The target is a HEAT repeat-containing protein from Paenibacillaceae.

Target sequence: MDSKELVHKQISDLASNNEQTAFAAIKELKRTGKEAVPSLIHALGETGSLRTMAVVVLGELGQDAAEAVPALAELLLKDHEETQMATALTLFRIGASSLPPLFSLVQRQESGTAFWASWAIAMIDPQQASPGMIEVLNKERESSTSMIKPFAAEEALGKAIAAQLEKQGELE

Starting minibinder sequence: SEIEDLLDGVNRLIVFVKLKVEDGDDSAEELLEEARSLKEEVEEFLREEEERGRDDVDDDVFEEFEKRHPVLIRAYFKLVR

The predicted pose of the binder on its target:
């Protein structure tokens, strides 16, 4: 079985209902590293468990997954909190390469999109978190029906507010 | 179905937490045990409902499962961020 066939099998195994099979596939894709990224991007076009598992594997690859950022950013538009949370975590783990498409998403009106984009920006580079992003994060802290967003917002707000105060002191 | 969607989510969570257990995080081991416990309880509920015939919509039991799942997801989020 050549390396492309192995990666294809490993991606297929991500969707397995067998815990050991799915876990083993993740470990093998991590070993493959950057060379698995094009196939993982293709898997982001699927739905259900395969897509969510591919998002997490890309996060395990960190900066090596930077090529996936455009496809990952589009997943923040999906009205599904598990997908959005996993995607935001992955974009954070990829790092600064994630920032350009995230800035495009902070104005979006789809449920959760502006929140998770603002969260990711504040966590990656809090210096670039605008007052509008702080407002988005703060709204979810107090009145969200999500059990996750208020929790996520606390750290991101702390970083973003501290960074804004630093910028203000520098301009004095 | 809603309960099958819950079970799928719990199954994914188990795999994600297992990645953190491999990293040596002791908190992840406790979370893994809690996630596996929820999975087993949901599976037993499904077997019992199937044996009884399927008209049973025990909203109270399903609601308890639905309340536990987000708590585990939140614990996972704390663990990885």
């Amino acid at each position: 079985m050549d390396s492309k066939e192995l990666v294809h099998k490993q991606i297929s195994d991500l969707a397995s209902n067998n815990e050991q099979t799915a876990f083993a596939a993740i470990k093998e894709l991590k070993r493959t590293g950057k060379e698995a990224v094009p196939s993982l991007i293709h898997a982001l076009g699927e739905t259900g468990s395969l897509r969510t598992m591919a998002v997490v594997v890309l996060g395990e690859l960190g900066q090596d997954a930077a090529e996936a950022v455009p496809a990952l950013a589009e997943l923040l538009l999906k009205d599904h909190e598990e997908t959005q949370m996993a995607t935001a975590l992955t974009l954070f783990r990829i790092g600064a390469s994630s920032l350009p498409p995230l800035f495009s998403l902070v104005q979006r009106q789809e449920s959760g999109t502006a929140f998770w984009a603002s969260w990711a920006i504040a966590m990656i580079d809090p210096q670039q978190a605008s007052p509008g992003m702080i407002e988005v994060l703060n709204k979810e802290r107090e009145s969200s029906t999500s059990m996750i967003k208020p929790f996520a917002a606390e750290e991101a707000l702390g970083k973003a507010i501290a960074a804004q105060l630093e910028k203000q002191g520098e301009l004095e | 179905s809603e309960i099958e969607d819950l079970l799928d989510g719990v199954n994914r969570l188990i795999v994600f937490v297992k990645l953190k257990v491999e990293d040596g995080d002791d908190s992840a081991e406790e979370l893994l045990e809690e996630a596996r416990s929820l999975k087993e309880e949901v599976e037993e509920f499904l077997r019992e409902e199937e044996e009884r015939g399927r008209d049973d919509v025990d909203d109270d039991v399903f609601e308890e499962f639905e309340k536990r799942h987000p708590v585990l997801i939140r614990a996972y989020f704390k663990l990885v961020r």

All the structures and outcomes that follow are computed predictions, with no experiment behind them.

## Design 1

We begin with E4K, and the modelled interaction gets much weaker. Position 4, in the binder's first helix, has no lasting contact with the target as either glutamate or lysine, so the contacts don't explain the drop. We keep the starting design as the running best.

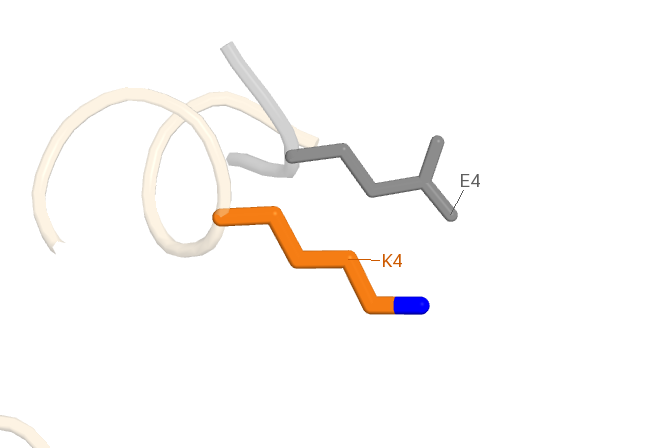
E4K, with no target residue near enough to draw; close-ups show old side chains in gray, new ones in orange and target residues in blue. The close-ups each come from a single predicted structure, whose polar contacts are dashed; the discussion ignores those that don't recur across predictions.

## Design 2

Next comes K18G+R74E, whose predicted effect is negative. In the first helix, Lys18 forms a salt bridge with target Glu19 and leans on Phe23, which glycine only grazes. In the third helix, position 74 touches target Phe151 before and after. Glycine may loosen the helix, or the charge reversal may hurt, but we can't separate them.

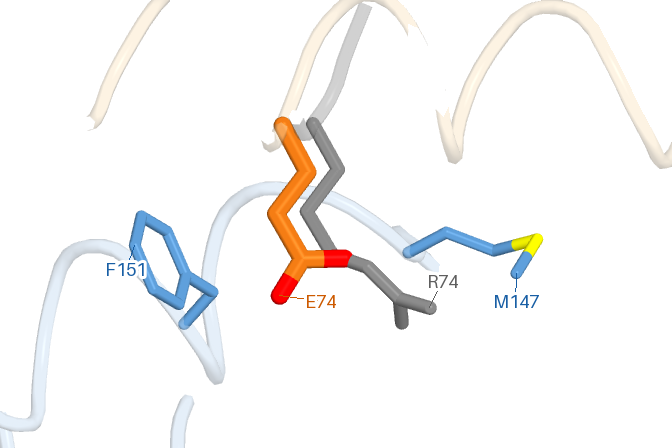
R74E beside target Met147 and Phe151.

## Design 3

With N11H, the modelled interaction gets stronger. Asn11, in the first helix, has no persistent partner, whereas histidine hydrogen-bonds to the backbone of target Ser16 and rests against Asn17 and Glu19. The larger polar ring apparently reaches a loop that asparagine leaves unused. This becomes the running best.

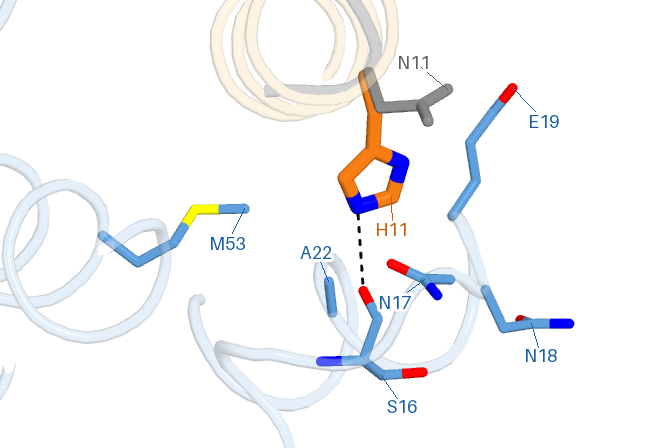
N11H near target Ser16, Asn17 and Glu19.

## Design 4

R12Y scores below the running best. Arg12, in the first helix, hydrogen-bonds to target Ser49, lies along Thr52 and Met53, and forms a salt bridge with Glu82. Tyrosine keeps Ser49 and Met53 but loses the other two. Contacts also shift at binder Val15, Phe16 and Leu19, suggesting that a rigid ring fits poorly here.

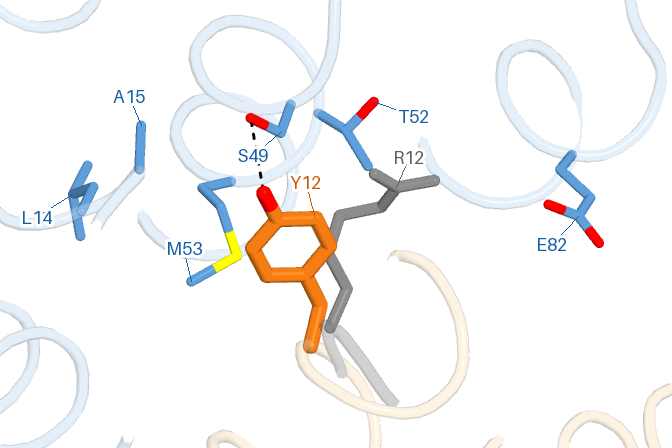
R12Y among target Ser49, Thr52, Met53 and Glu82.

## Design 5

For E22D+V80N, the predicted effect is neutral. The shorter acid at position 22, in the first helix, retains the salt bridge to target Lys27 and the contact with Phe23. In the third helix, Asn80 meets target Leu89 just as valine does. The main contacts survive, and the running best stays.

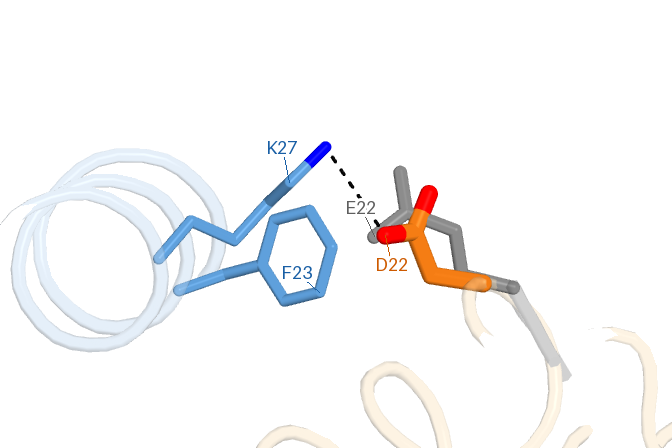
E22D with target Phe23 and Lys27.

## Design 6

I73V+F77Y, both in the third helix, scores level with the running best. Valine preserves Ile73's contacts with target Met85 and Ile148. Phe77 sits in a hydrophobic pocket of target Met85, Leu89, Trp116, Trp119, Phe151 and Ala152. Tyrosine gives up Trp116 and adds hydrogen bonds to Trp119 and Glu155, which may only repay the cost of burying a hydroxyl.

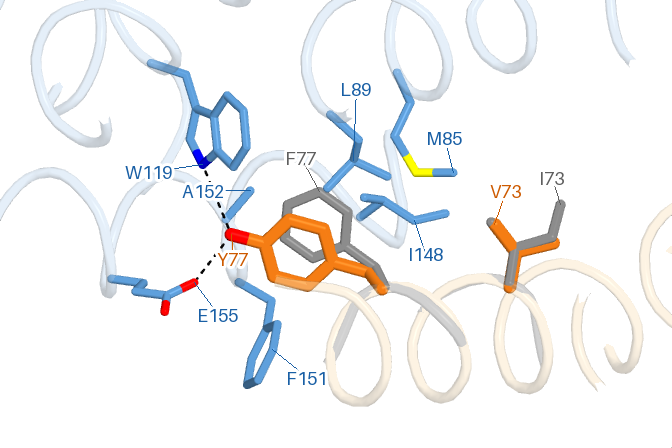
I73V+F77Y with target residues including Met85, Trp119, Ile148 and Glu155.

## Design 7

Under R74P+F77Y, the modelled interaction gets far weaker. Pro74 still touches target Phe151, and Tyr77 makes the same hydrogen bonds as before, though it now lacks Met85 as well as Trp116. Since tyrosine is tolerated in design 6, proline is the likelier cause: it cannot donate a backbone hydrogen bond and may distort the third helix.

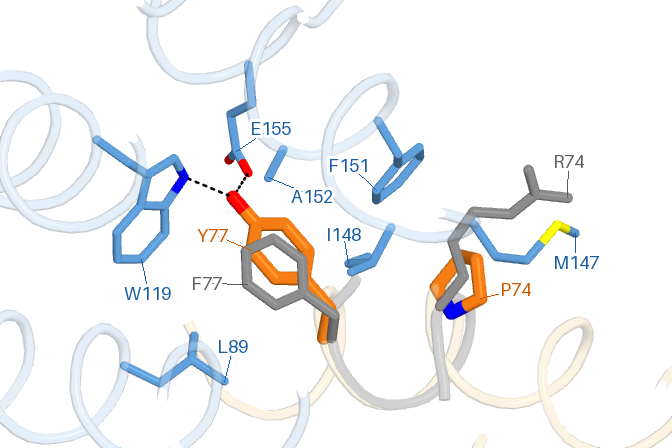
R74P+F77Y near target Trp119, Phe151 and Glu155.

## Design 8

D8A leaves the modelled interaction essentially unchanged. Asp8, in the first helix, only brushes target Asn17 and Ser49, and alanine brushes Ser49 alone. This peripheral acid seems to contribute little.

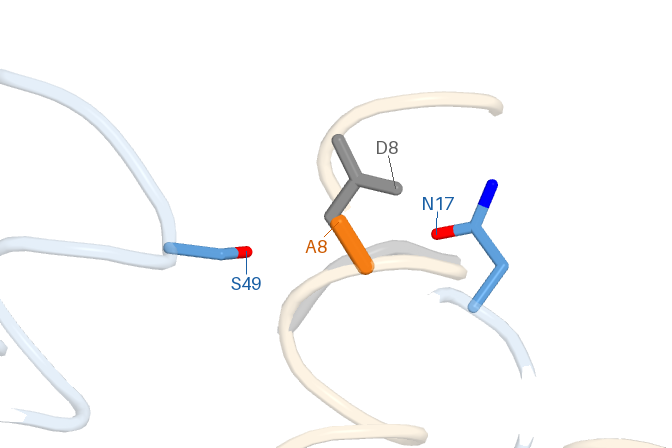
D8A beside target Asn17 and Ser49.

## Design 9

The predicted effect of R81T is negligible. At the binder's C-terminus, Arg81 forms a salt bridge with target Glu155. Threonine replaces that with a hydrogen bond and nestles against Phe92, Trp119 and Met123, plausibly an even trade.

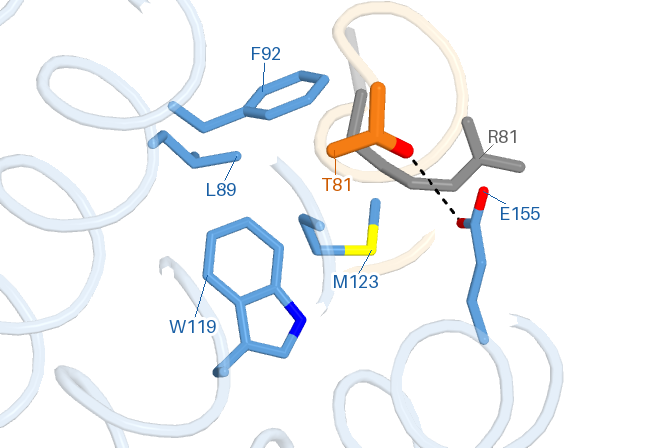
R81T among target Phe92, Trp119, Met123 and Glu155.

## Design 10

R12Q+K18M scores about the same as the running best. Gln12 loses the salt bridge to target Glu82 but keeps Ser49, Thr52 and Met53. Met18 stays against target Phe23, while binder Lys39 picks up a salt bridge to Glu19. Neither original bridge looks essential, and beside design 4, this suggests that position 12 values a flexible, polar shape more than a charge.

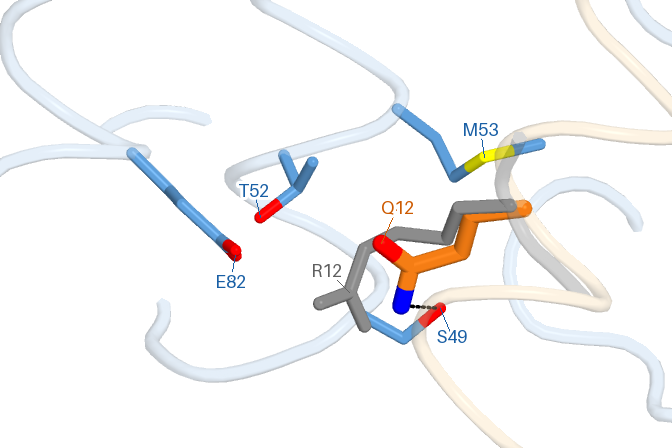
R12Q with target Ser49, Thr52, Met53 and Glu82.

## Design 11

With F16I+R74V, the modelled interaction holds steady. In the first helix, isoleucine retains Phe16's contacts with target Met53 and Val56 but loses Thr52. Val74 adds target Met147 and Ile148 to its contact with Phe151. Both sites appear to accept a branched hydrophobic residue, although a loss and a gain could be cancelling.

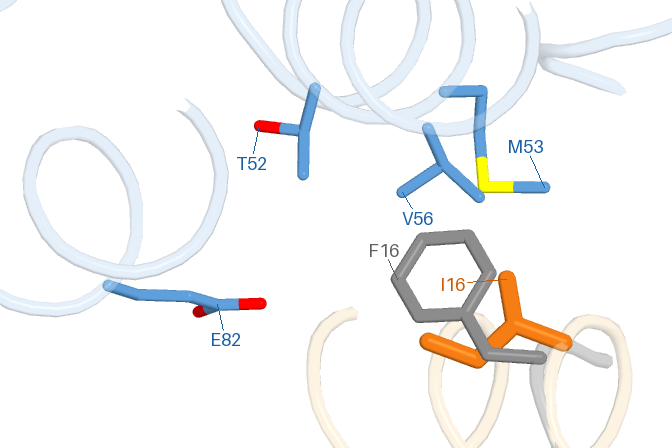
F16I near target Thr52, Met53 and Val56.

## Design 12

E22D+I73L has a positive predicted effect. Asp22 keeps its contacts with target Phe23 and Lys27, including the salt bridge. Leu73 stays against target Ile148 and exchanges Met85 for Glu82, while binder Tyr76 takes up Met85 and Arg74 reaches Met147.

E22D is also part of the neutral design 5, so a better fit of the third helix around leucine is a reasonable guess, though neither mutation is tested alone. Both join N11H in the running best.

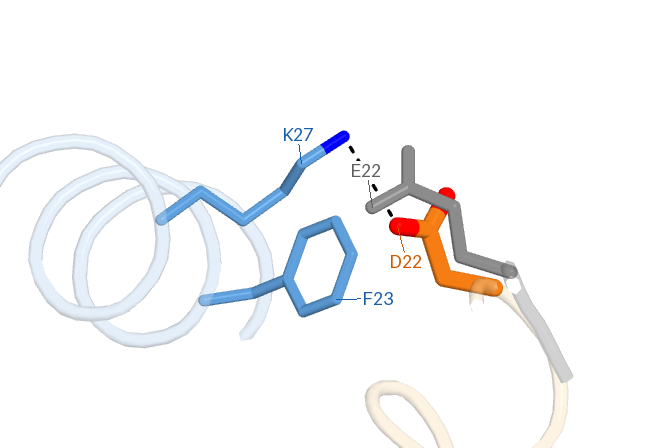
E22D against target Phe23 and Lys27.

## Design 13

Now take K18A+V71I, which makes no appreciable predicted difference. Ala18 still touches target Phe23, but loses lysine's salt bridge to Glu19 and hydrogen bond to Gln20. Binder Lys39 again pairs with Glu19, and in the third helix Ile71 meets target Met147 more fully than valine does. These gains may offset the losses.

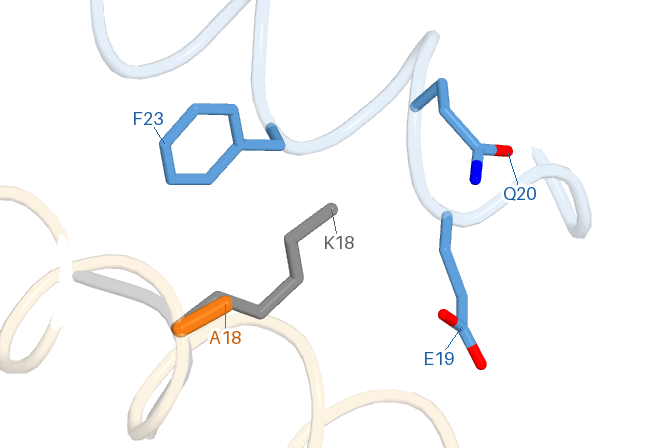
K18A beside target Glu19, Gln20 and Phe23.

## Design 14

K18R+R74H scores on a par with the running best. Arginine reproduces Lys18's contacts with target Glu19, Gln20 and Phe23, as we might expect of another long, positive side chain. His74 keeps target Met147 and Ile148 and adds Phe151, with no net benefit from the pair.

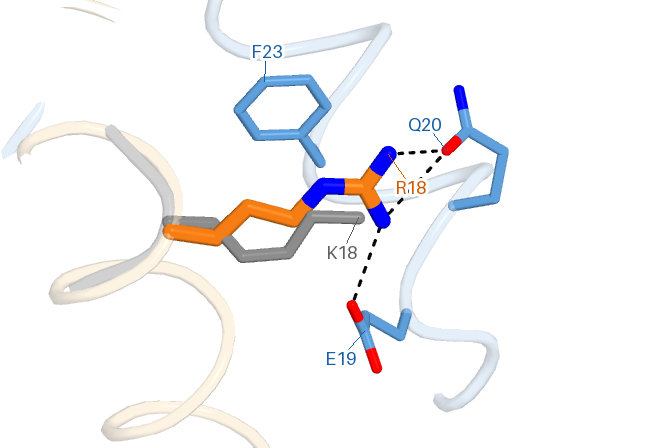
K18R with target Glu19, Gln20 and Phe23.

## Design 15

For K18A+L72A, the predicted effect is strongly negative. Ala18 again retains only target Phe23, a change tolerated in design 13, so suspicion falls on L72A. Position 72, in the third helix, has no sustained target contact with either residue. Leucine may instead support the binder's own fold, which would fit the contacts lost at binder Phe16, Asp22 and Leu73.

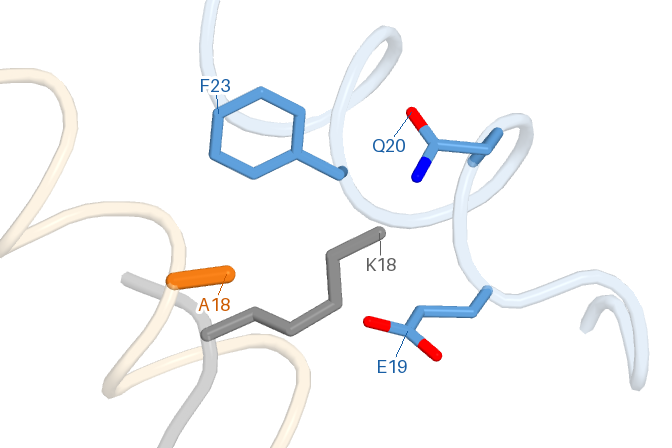
K18A near target Glu19, Gln20 and Phe23.

## Design 16

The modelled interaction gets weaker with R12F+L19E. Phe12 touches target Thr52, Val56 and Glu82, but has neither the Ser49 hydrogen bond nor the Glu82 salt bridge, and leaves Met53. In the first helix, binder Leu19 lies against target Phe23 and Ile26. Glutamate there loses Ile26 and gains a salt bridge to Lys30, but sits near the like charge of Glu60. Either mutation could be responsible.

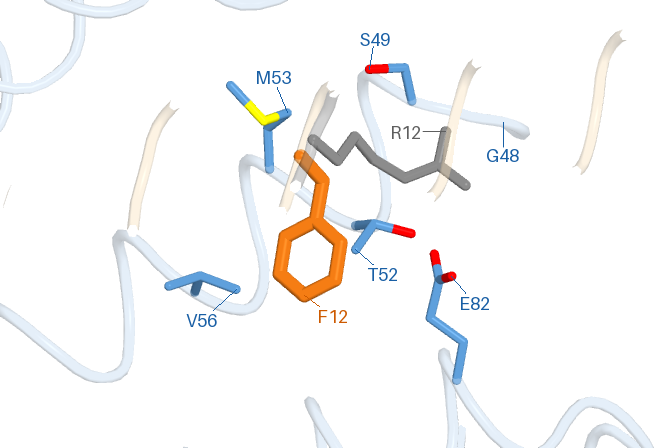
R12F among target Ser49, Thr52, Met53, Val56 and Glu82.

## Design 17

R81V scores much like the running best. Valine gives up arginine's salt bridge to target Glu155 and its contact with Leu89, but still touches Glu155 and gains Trp119. As with threonine, nonpolar contact may compensate for the lost charge pair.

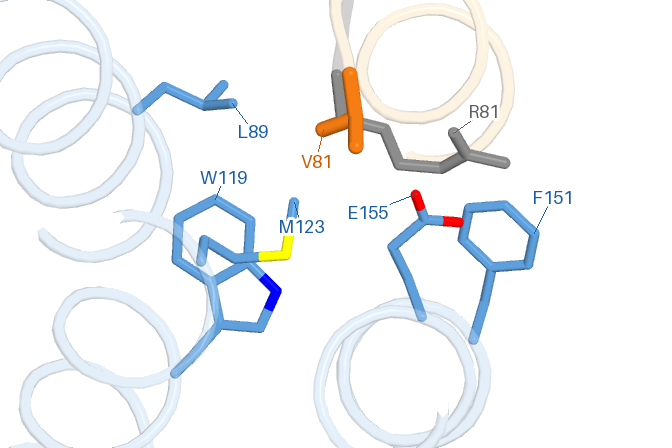
R81V near target Leu89, Trp119 and Glu155.

## What the target wants

The best design overall is design 12, carrying N11H+E22D+I73L. It scores far above the start, and its interface is predicted with confidence.

Final sequence: SEIEDLLDGVHRLIVFVKLKVDDGDDSAEELLEEARSLKEEVEEFLREEEERGRDDVDDDVFEEFEKRHPVLLRAYFKLVR

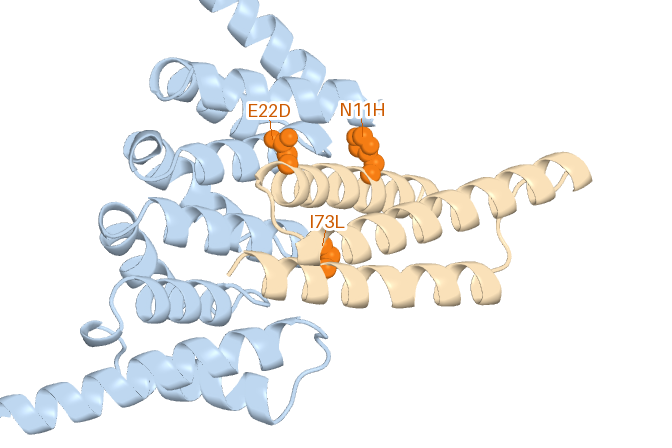
The final complex, with the target in pale blue, the binder in pale orange and the mutated side chains as orange spheres.

The predictions favor two hydrophobic patches with polar contacts around them. On the binder's first helix, Val15, Phe16 and Leu19 cover target Phe23, Ile26, Met53 and Val56. Histidine at binder position 11 reaches the backbone of target Ser16 and is the only gain isolated to one mutation. Position 12 suits a flexible hydrogen-bonding residue, arginine or glutamine, facing target Ser49, and an acid at 22 pairs with target Lys27.

On the third helix, an aromatic ring at 77 fills the pocket around target Leu89, Trp116 and Trp119. Leucine at 73, against target Ile148, is favored together with Asp22. Binder positions 18, 74 and 81 accept varied side chains, and the salt bridges at 18 and 81 appear replaceable.

The predictions argue against aromatic rings at binder position 12 and lysine at 4. With less certainty, because they come in pairs with other mutations, they also disfavor glycine at 18, proline at 74, glutamate at 19 or 74, and trimming Leu72, which seems to matter even without touching the target.